User: The surface this minibinder covers is a patch of strands and adjoining loops on a DAGKc domain-containing protein from Actinomycetes.

Target: MRGIVLACGNTQSPLITDGDGFEVRRVSERPGKAEVDPLLADLGDRRLVVVGTDGDLNAVALRLLRTERLTEVVVGYVPVSPKSQVAELWGLPTDLGRALDLARTGDADRVPLVRDDVGGVLVGLGSLGPVRGVGYCDDTVVLRGPASRLEVTPDPDGGAGLVVRVVQRRLLGRKTTTTTGRAFQLGCVPAHVESDGHAHPRPMSKWTWYRHTEDLRLVRGMR

Starting binder: DESKKDKDLLIIYERLEDVREWLKKIAPEKYKAYSHFFAHASNEEEREFLEKNYEKYKKEYEESQ

Here is the predicted structure of the unmutated complex.
């Protein structure tokens, strides 16, 4: 296979080396336009392997969206944390050697990409909590009142595109309600939003996550 | 202050949901016509919408019961 391994942040391992048709490029954590876009312009038909955090994958996916490369670029992901929500969502290995082998050689699938209304994307886990307000998944009211936590992910089964989970306290423990749809819309008392491990810098009283019209081509090795 | 702003926002969102549910029952074509507004309106637009429409649709709904 031929491609580029993008080593984000302070990732270090003897397994992350040039070879087998792959060139290693080192970039900052959550790399931006200046670091990613020139690489995409030179990428050609090569595969892109992201080694880093869920936030690093988020940043690369955002540049693929903004440069209109989503349909052209196959993306492999090598999580540096066994706690990666992206890895859990898509069943990706978290052992570095196995993750590298899969990302370099595995087949890609089309998976939903989620966007927000403030210029970002979501590749793994989006969350708020505590939160109080009114929330919708498509035409379904999924929140009316308080919740201790509200979570959105891309739908691992494809489907309509995203999954909403609402966690509420009950007299006897907690209740989790799961809903699937294309869009999540929230009006709330100002709350803090987190996307792929990164907090939005301001509390928000409105928030939307929705399925983008194009999918991410993510290496999963599924047949 | 902050507590008052939070309370006002909750009133807006609760009243919009009331109107949304009323329209789904009494005027489904109007509900569909407002779908873009419900998805994309700013708080200012939402407040203006409620000032003009909340009591009207509440009355229409109550009369339909």
């Amino acid at each position: 296979m031929r491609g580029i391994v993008l080593a984000c942040g302070n990732t270090q391992s003897p397994l992350i080396t040039d070879g087998d048709g792959f060139e290693v490029r080192r970039v900052s954590e959550r790399p931006g336009k200046a670091e990613v876009d020139p690489l995409l312009a030179d990428l050609g038909d090569r595969r892109l392997v992201v080694v880093g955090t869920d936030g690093d994958l988020n940043a690369v996916a955002l540049r693929l969206l903004r440069t209109e490369r989503l349909t052209e670029v196959v993306v492999g992901y090598v999580p540096v944390s066994p706690k990666s929500q992206v890895a859990e969502l898509w069943g990706l290995p978290t052992d570095l050697g196995r993750a590298l082998d899969l990302a370099r050689t595995g087949d890609a699938d089309r998976v939903p990409l989620v966007r927000d209304d403030v210029g970002g994307v979501l590749v793994g886990l989006g969350s708020l909590g505590p939160v109080r307000g009114v929330g919708y998944c498509d035409d379904t009211v999924v929140l009316r009142g308080p919740a201790s936590r509200l979570e959105v992910t891309p739908d691992p089964d494809g489907g309509a595109g995203l999954v909403v989970r609402v966690v509420q306290r009950r007299l006897l423990g907690r209740k989790t309600t799961t809903t699937t749809g294309r869009a999540f819309q929230l009006g709330c008392v100002p709350a803090h939003v987190e996307s792929d491990g990164h907090a939005h810098p301001r509390p928000m009283s409105k928030w939307t996550w929705y399925r983008h019209t194009e999918d991410l081509r993510l290496v999963r090795g599924m047949r | 202050d902050e507590s008052k702003k939070d309370k006002d926002l909750l009133i807006i969102y609760e009243r919009l949901e009331d109107v949304r549910e009323w329209l789904k029952k009494i005027a489904p074509e109007k509900y569909k016509a407002y779908s873009h507004f419900f998805a994309h309106a700013s708080n200012e637009e939402e407040r203006e919408f409620l000032e003009k429409n909340y009591e009207k649709y509440k009355k229409e709904y109550e009369e339909s019961q």

How do they meet?

Advisor: The binder's first helix lays Leu10 and Tyr13 on a largely nonpolar patch including target Val134 and Val189, while acidic binder residues pair with target Arg144 and Lys206. All structures and binding effects here are computed predictions, not laboratory measurements. Each step is compared with the parent sequence, the best design so far.

User: What does p.Leu16Met do?

Advisor: Binder Leu16, in helix 1, has no lasting target contact. Predicted binding is greatly improved, and this becomes the parent sequence. Methionine only grazes target Tyr136, but hydrogen bonds appear elsewhere, to target Asp117, Gln185 and Thr208, suggesting an indirect effect.

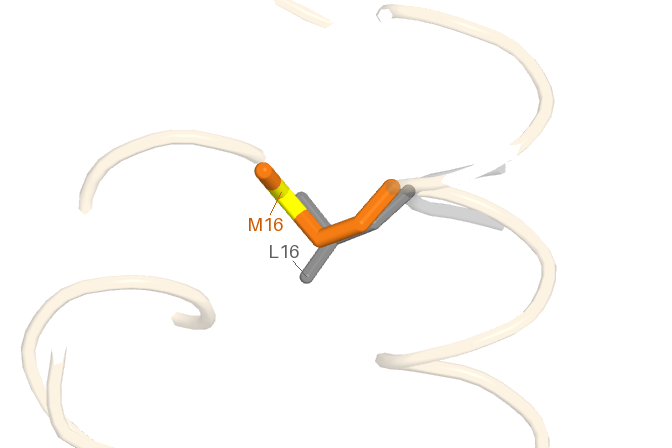
The p.Leu16Met site, with the old side chain gray and the new orange; target residues, where drawn, are blue. Throughout, dashed lines are the polar contacts of just the one model drawn; the text follows the consensus of the predictions, so the two can differ.

User: And p.Ser42Thr?

Advisor: Ser42, in a binder loop, brushes target Lys206. Predicted binding is essentially unchanged, so serine stays. Threonine makes the same marginal contact.

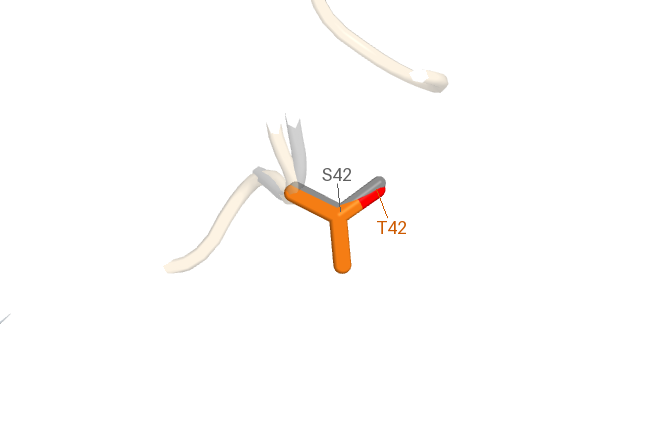
The p.Ser42Thr site.

User: What about p.Leu10Phe + p.Glu14Gln?

Advisor: In helix 1, Leu10 rests against target Arg132 and Val189, and Glu14 against Arg144. Predicted binding is sharply reduced. Phenylalanine meets target Gly133 instead, and glutamine skims Val134. Either loss of packing could be responsible.

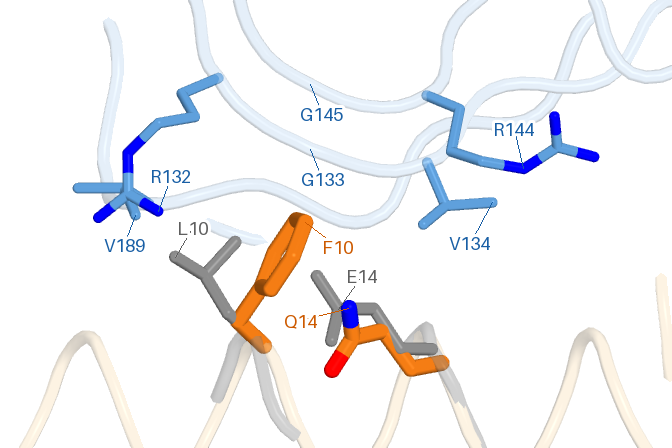
Substitutions p.Leu10Phe + p.Glu14Gln near target Arg132, Gly133, Arg144 and Val189.

User: How does p.Tyr13Trp + p.Arg20Tyr fare?

Advisor: Binder Tyr13 contacts target Val134, Gly187, Cys188 and Lys206 and hydrogen-bonds to Ser205's backbone. Arg20, on the same helix, lies against target Tyr136 and bonds to Gln185. The pair greatly reduces predicted binding. No reliable pose emerges to separate their effects.

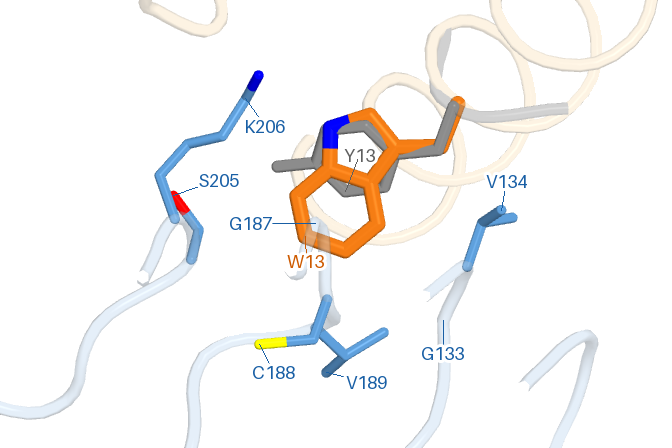
Substitution p.Tyr13Trp overlaid on the parent pose, near target Val134, Gly187 and Ser205.

User: And p.Leu10Tyr + p.His40Asn?

Advisor: Binder Leu10 touches target Arg132 and Val189; His40, in helix 2, hydrogen-bonds to target Asp117. Predicted binding is much reduced. The binder's placement is uncertain, so contacts offer no explanation.

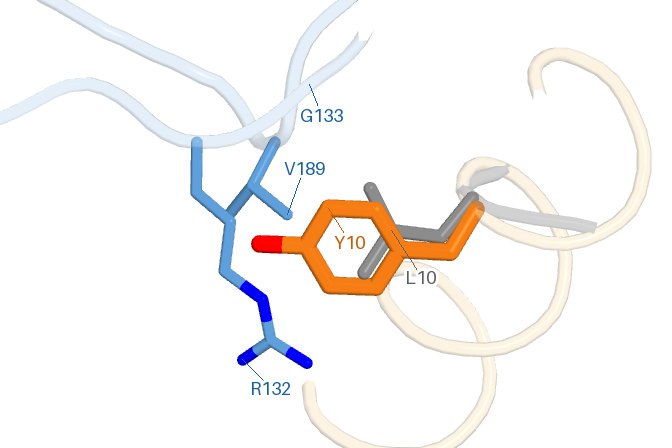
Substitution p.Leu10Tyr overlaid on the parent pose, near target Arg132 and Val189.

User: What happens with p.Tyr13Arg?

Advisor: The binder's tyrosine covers target Val134, Gly187 and Cys188. Predicted binding is strongly reduced, with no dependable pose. A flexible, charged chain probably suits this patch poorly.

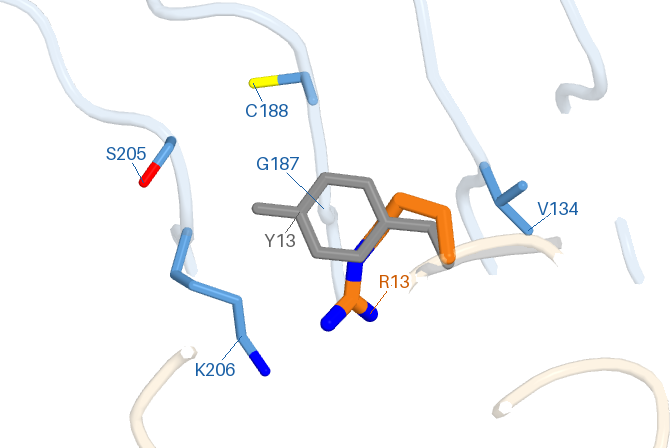
Substitution p.Tyr13Arg beside target Val134, Cys188 and Lys206.

User: And p.Glu17Lys?

Advisor: Glu17, in helix 1, touches target Val134 and Val141 and forms a salt bridge with Arg144. Predicted binding is about unchanged, and the parent sequence stands. Lysine keeps the packing despite the like charge nearby, while binder Glu14 gains a bridge to target Arg144, perhaps compensating.

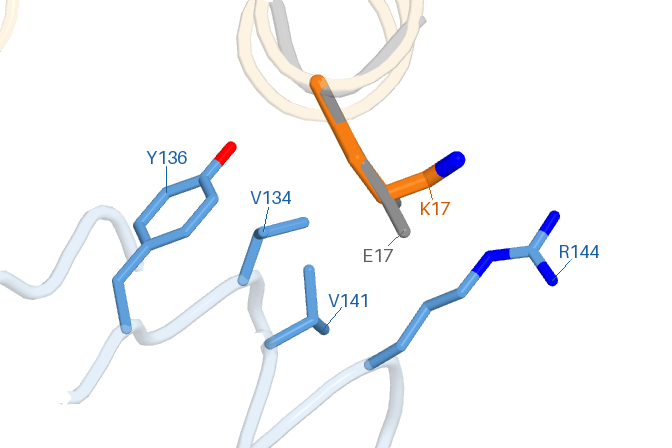
Substitution p.Glu17Lys beside target Val134, Val141 and Arg144.

User: What about p.Leu10Ala?

Advisor: The binder's leucine leans on target Arg132 and Val189. Predicted binding is greatly reduced. No trustworthy pose results, but alanine is plausibly too short to supply that packing.

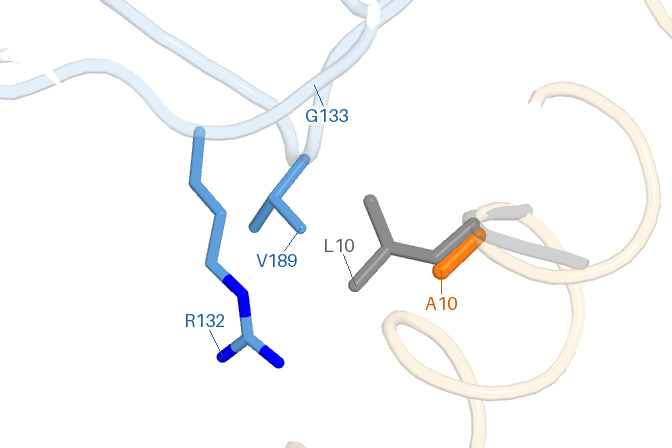
Substitution p.Leu10Ala overlaid on the parent pose, near target Arg132 and Val189.

User: How about p.Tyr13Glu?

Advisor: Binder Tyr13 combines ring packing with a hydrogen bond to target Ser205. Predicted binding is severely reduced. The binder shifts, and glutamate touches target Val134 and Gly187 and pairs with Lys206. That salt bridge apparently cannot replace tyrosine's fit.

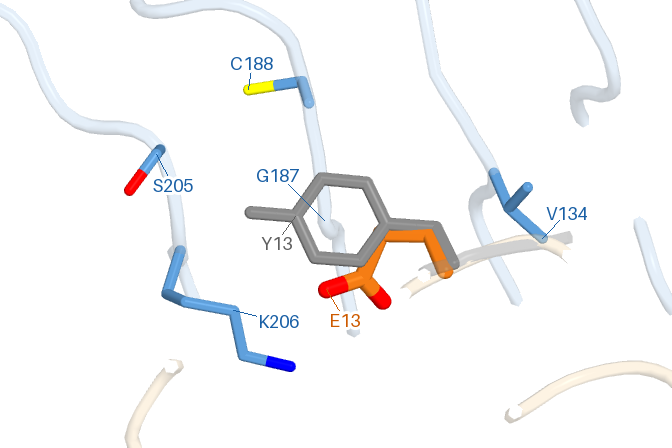
Substitution p.Tyr13Glu beside target Val134, Gly187 and Lys206.

User: And p.Glu17Leu?

Advisor: Binder Glu17 sits against target Val134 and Val141, paired with Arg144. Predicted binding is improved, and leucine joins the parent sequence. It keeps all three neighbors and adds a backbone hydrogen bond to target Tyr136, while binder Glu14 takes over the salt bridge. A nonpolar residue may better suit the valines.

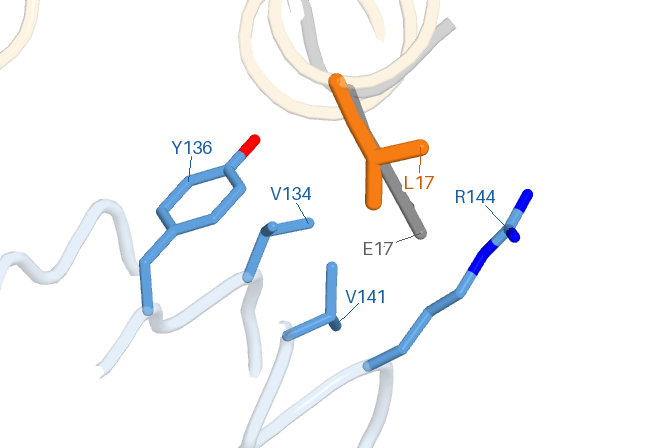
Substitution p.Glu17Leu beside target Val134, Tyr136, Val141 and Arg144.

User: What does p.His40Trp do?

Advisor: Binder His40 bonds to target Asp117 and now also contacts Tyr210. Predicted binding is sharply reduced, leaving the pose unresolved. The larger ring may not fit.

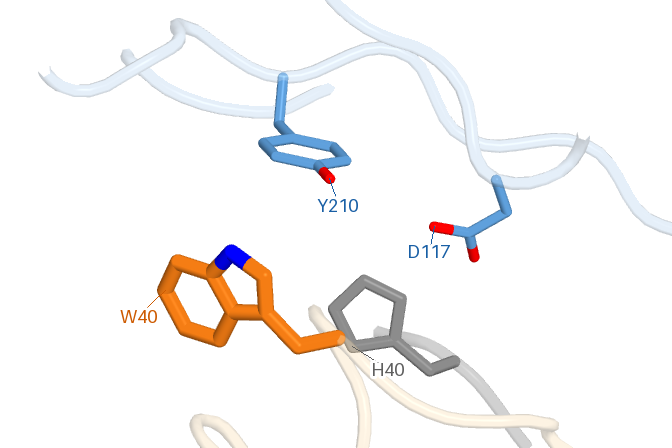
Substitution p.His40Trp overlaid on the parent pose, near target Asp117 and Tyr210.

User: And p.Asp6Asn?

Advisor: Asp6, in helix 1, rests on target Val189. With predicted binding effectively unchanged, aspartate stays. Asparagine preserves the contact, suggesting the charge matters little.

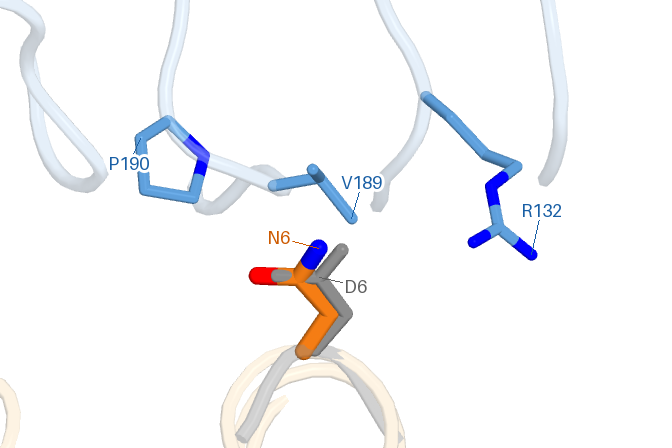
Substitution p.Asp6Asn beside target Arg132, Val189 and Pro190.

User: What about p.Asn43His?

Advisor: Asn43, in binder helix 3, hydrogen-bonds to target Ser205 and touches Lys206. Predicted binding is strongly reduced. Histidine retains only the Lys206 contact, and bonds elsewhere to target Asp117 and Thr208 vanish, suggesting a disturbed polar network.

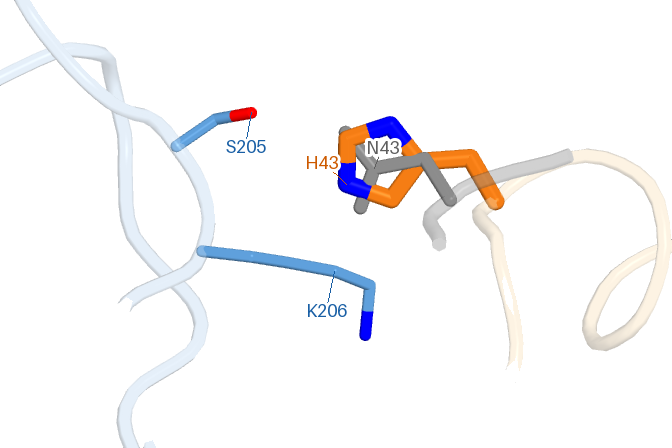
Substitution p.Asn43His beside target Ser205 and Lys206.

User: And p.Asp6Leu + p.Met16Tyr?

Advisor: Binder Asp6 contacts target Val189, while Met16 grazes target Tyr136. Together the substitutions greatly reduce predicted binding. There is no reliable pose, and neither can be singled out.

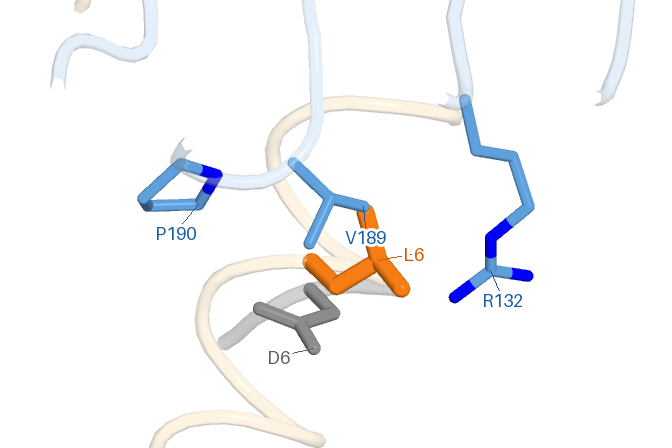
Substitution p.Asp6Leu overlaid on the parent pose, near target Val189 and Pro190.

User: How does p.Arg20Met fare?

Advisor: Binder Arg20 lies against target Tyr136 and hydrogen-bonds to Gln185 and Asp138's backbone. Predicted binding is much reduced. Methionine keeps the packing but loses both bonds, the likely cause.

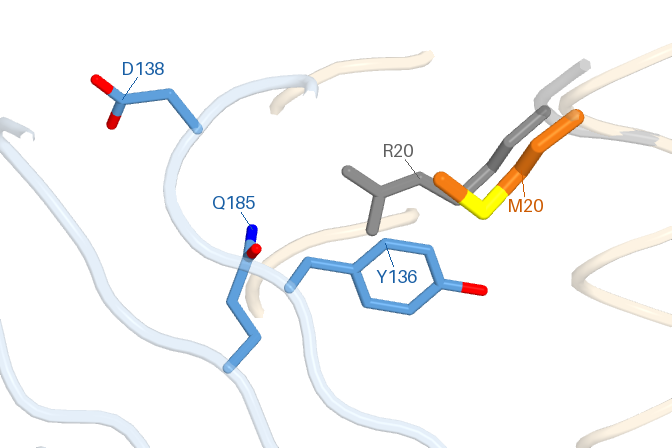
Substitution p.Arg20Met beside target Tyr136, Asp138 and Gln185.

User: What about p.Glu2Leu + p.Leu17Ala?

Advisor: Glu2, in the binder's opening loop, has no persistent contact; Leu17 touches target Val134, Val141 and Arg144 and bonds to Tyr136. Predicted binding is improved, and both enter the parent sequence. Leu2 reaches target Arg132, Ala17 makes only light contacts, and binder Glu14 and Asp18 engage target Arg144 more fully. Added packing or extra room could explain the gain; this step cannot distinguish them.

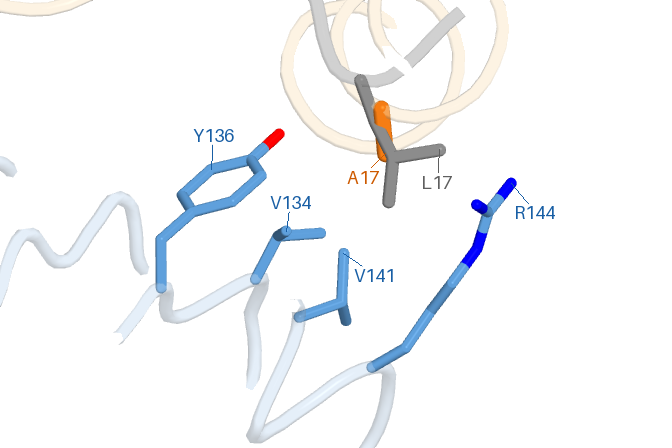
Substitution p.Leu17Ala beside target Val134, Tyr136 and Arg144.

User: And p.Phe38Ser?

Advisor: Phe38, in binder helix 2, hydrogen-bonds through its backbone to target Gln185. Predicted binding is reduced. Serine merely brushes target Gln185 and Lys206; the ring may help position the backbone.

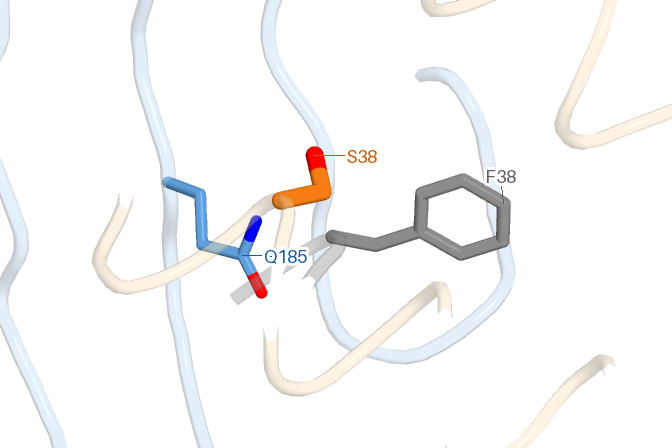
Substitution p.Phe38Ser beside target Gln185.

User: What does p.Tyr13Trp do alone?

Advisor: Binder Tyr13 still covers target Val134, Gly187 and Cys188 and bonds to Ser205's backbone. Predicted binding is greatly reduced. Tryptophan touches all four plus Val189 but lacks that hydrogen bond, suggesting tyrosine's shape and hydroxyl matter more than bulk.

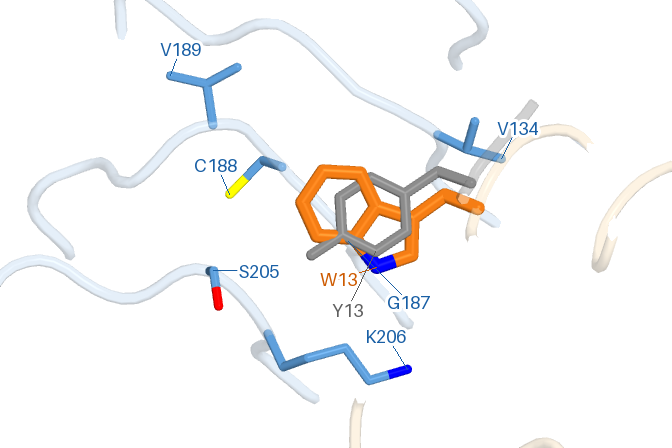
Substitution p.Tyr13Trp beside target Val134, Cys188, Val189 and Ser205.

User: Which design ranks highest?

Advisor: The one carrying p.Glu2Leu + p.Leu16Met + p.Glu17Ala, with predicted binding greatly improved over the start: DLSKKDKDLLIIYERMADVREWLKKIAPEKYKAYSHFFAHASNEEEREFLEKNYEKYKKEYEESQ

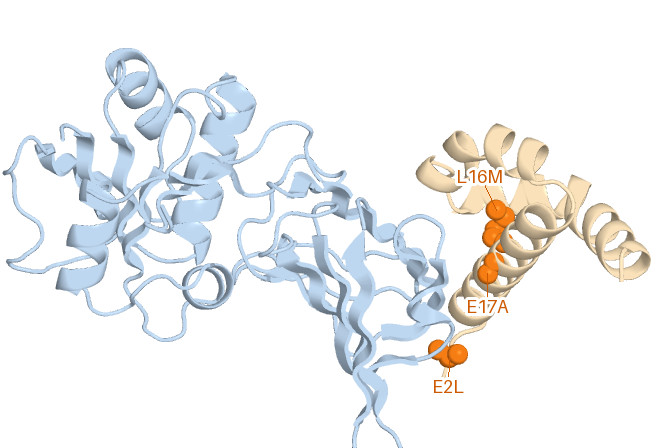
The final complex, target pale blue and binder pale orange, with side chains that differ from the start as orange spheres.

User: What does this target want from a binder?

Advisor: The predictions favor tyrosine at binder position 13, covering the nonpolar patch and bonding to target Ser205; leucine at 10, against target Arg132 and Val189; and arginine at 20, offering hydrogen bonds beside target Tyr136. Around these, they favor binder Met16, Phe38, His40 and Asn43, and the best design presents acidic Glu14 and Asp18 to target Arg144. Position 17 does best nonpolar, as leucine or as alanine together with Leu2.

They disfavor charge or extra bulk at 13, alanine at 10, methionine at 20, serine at 38, tryptophan at 40 and histidine at 43. Aromatic residues at 10 also look risky, though they appear only in paired substitutions.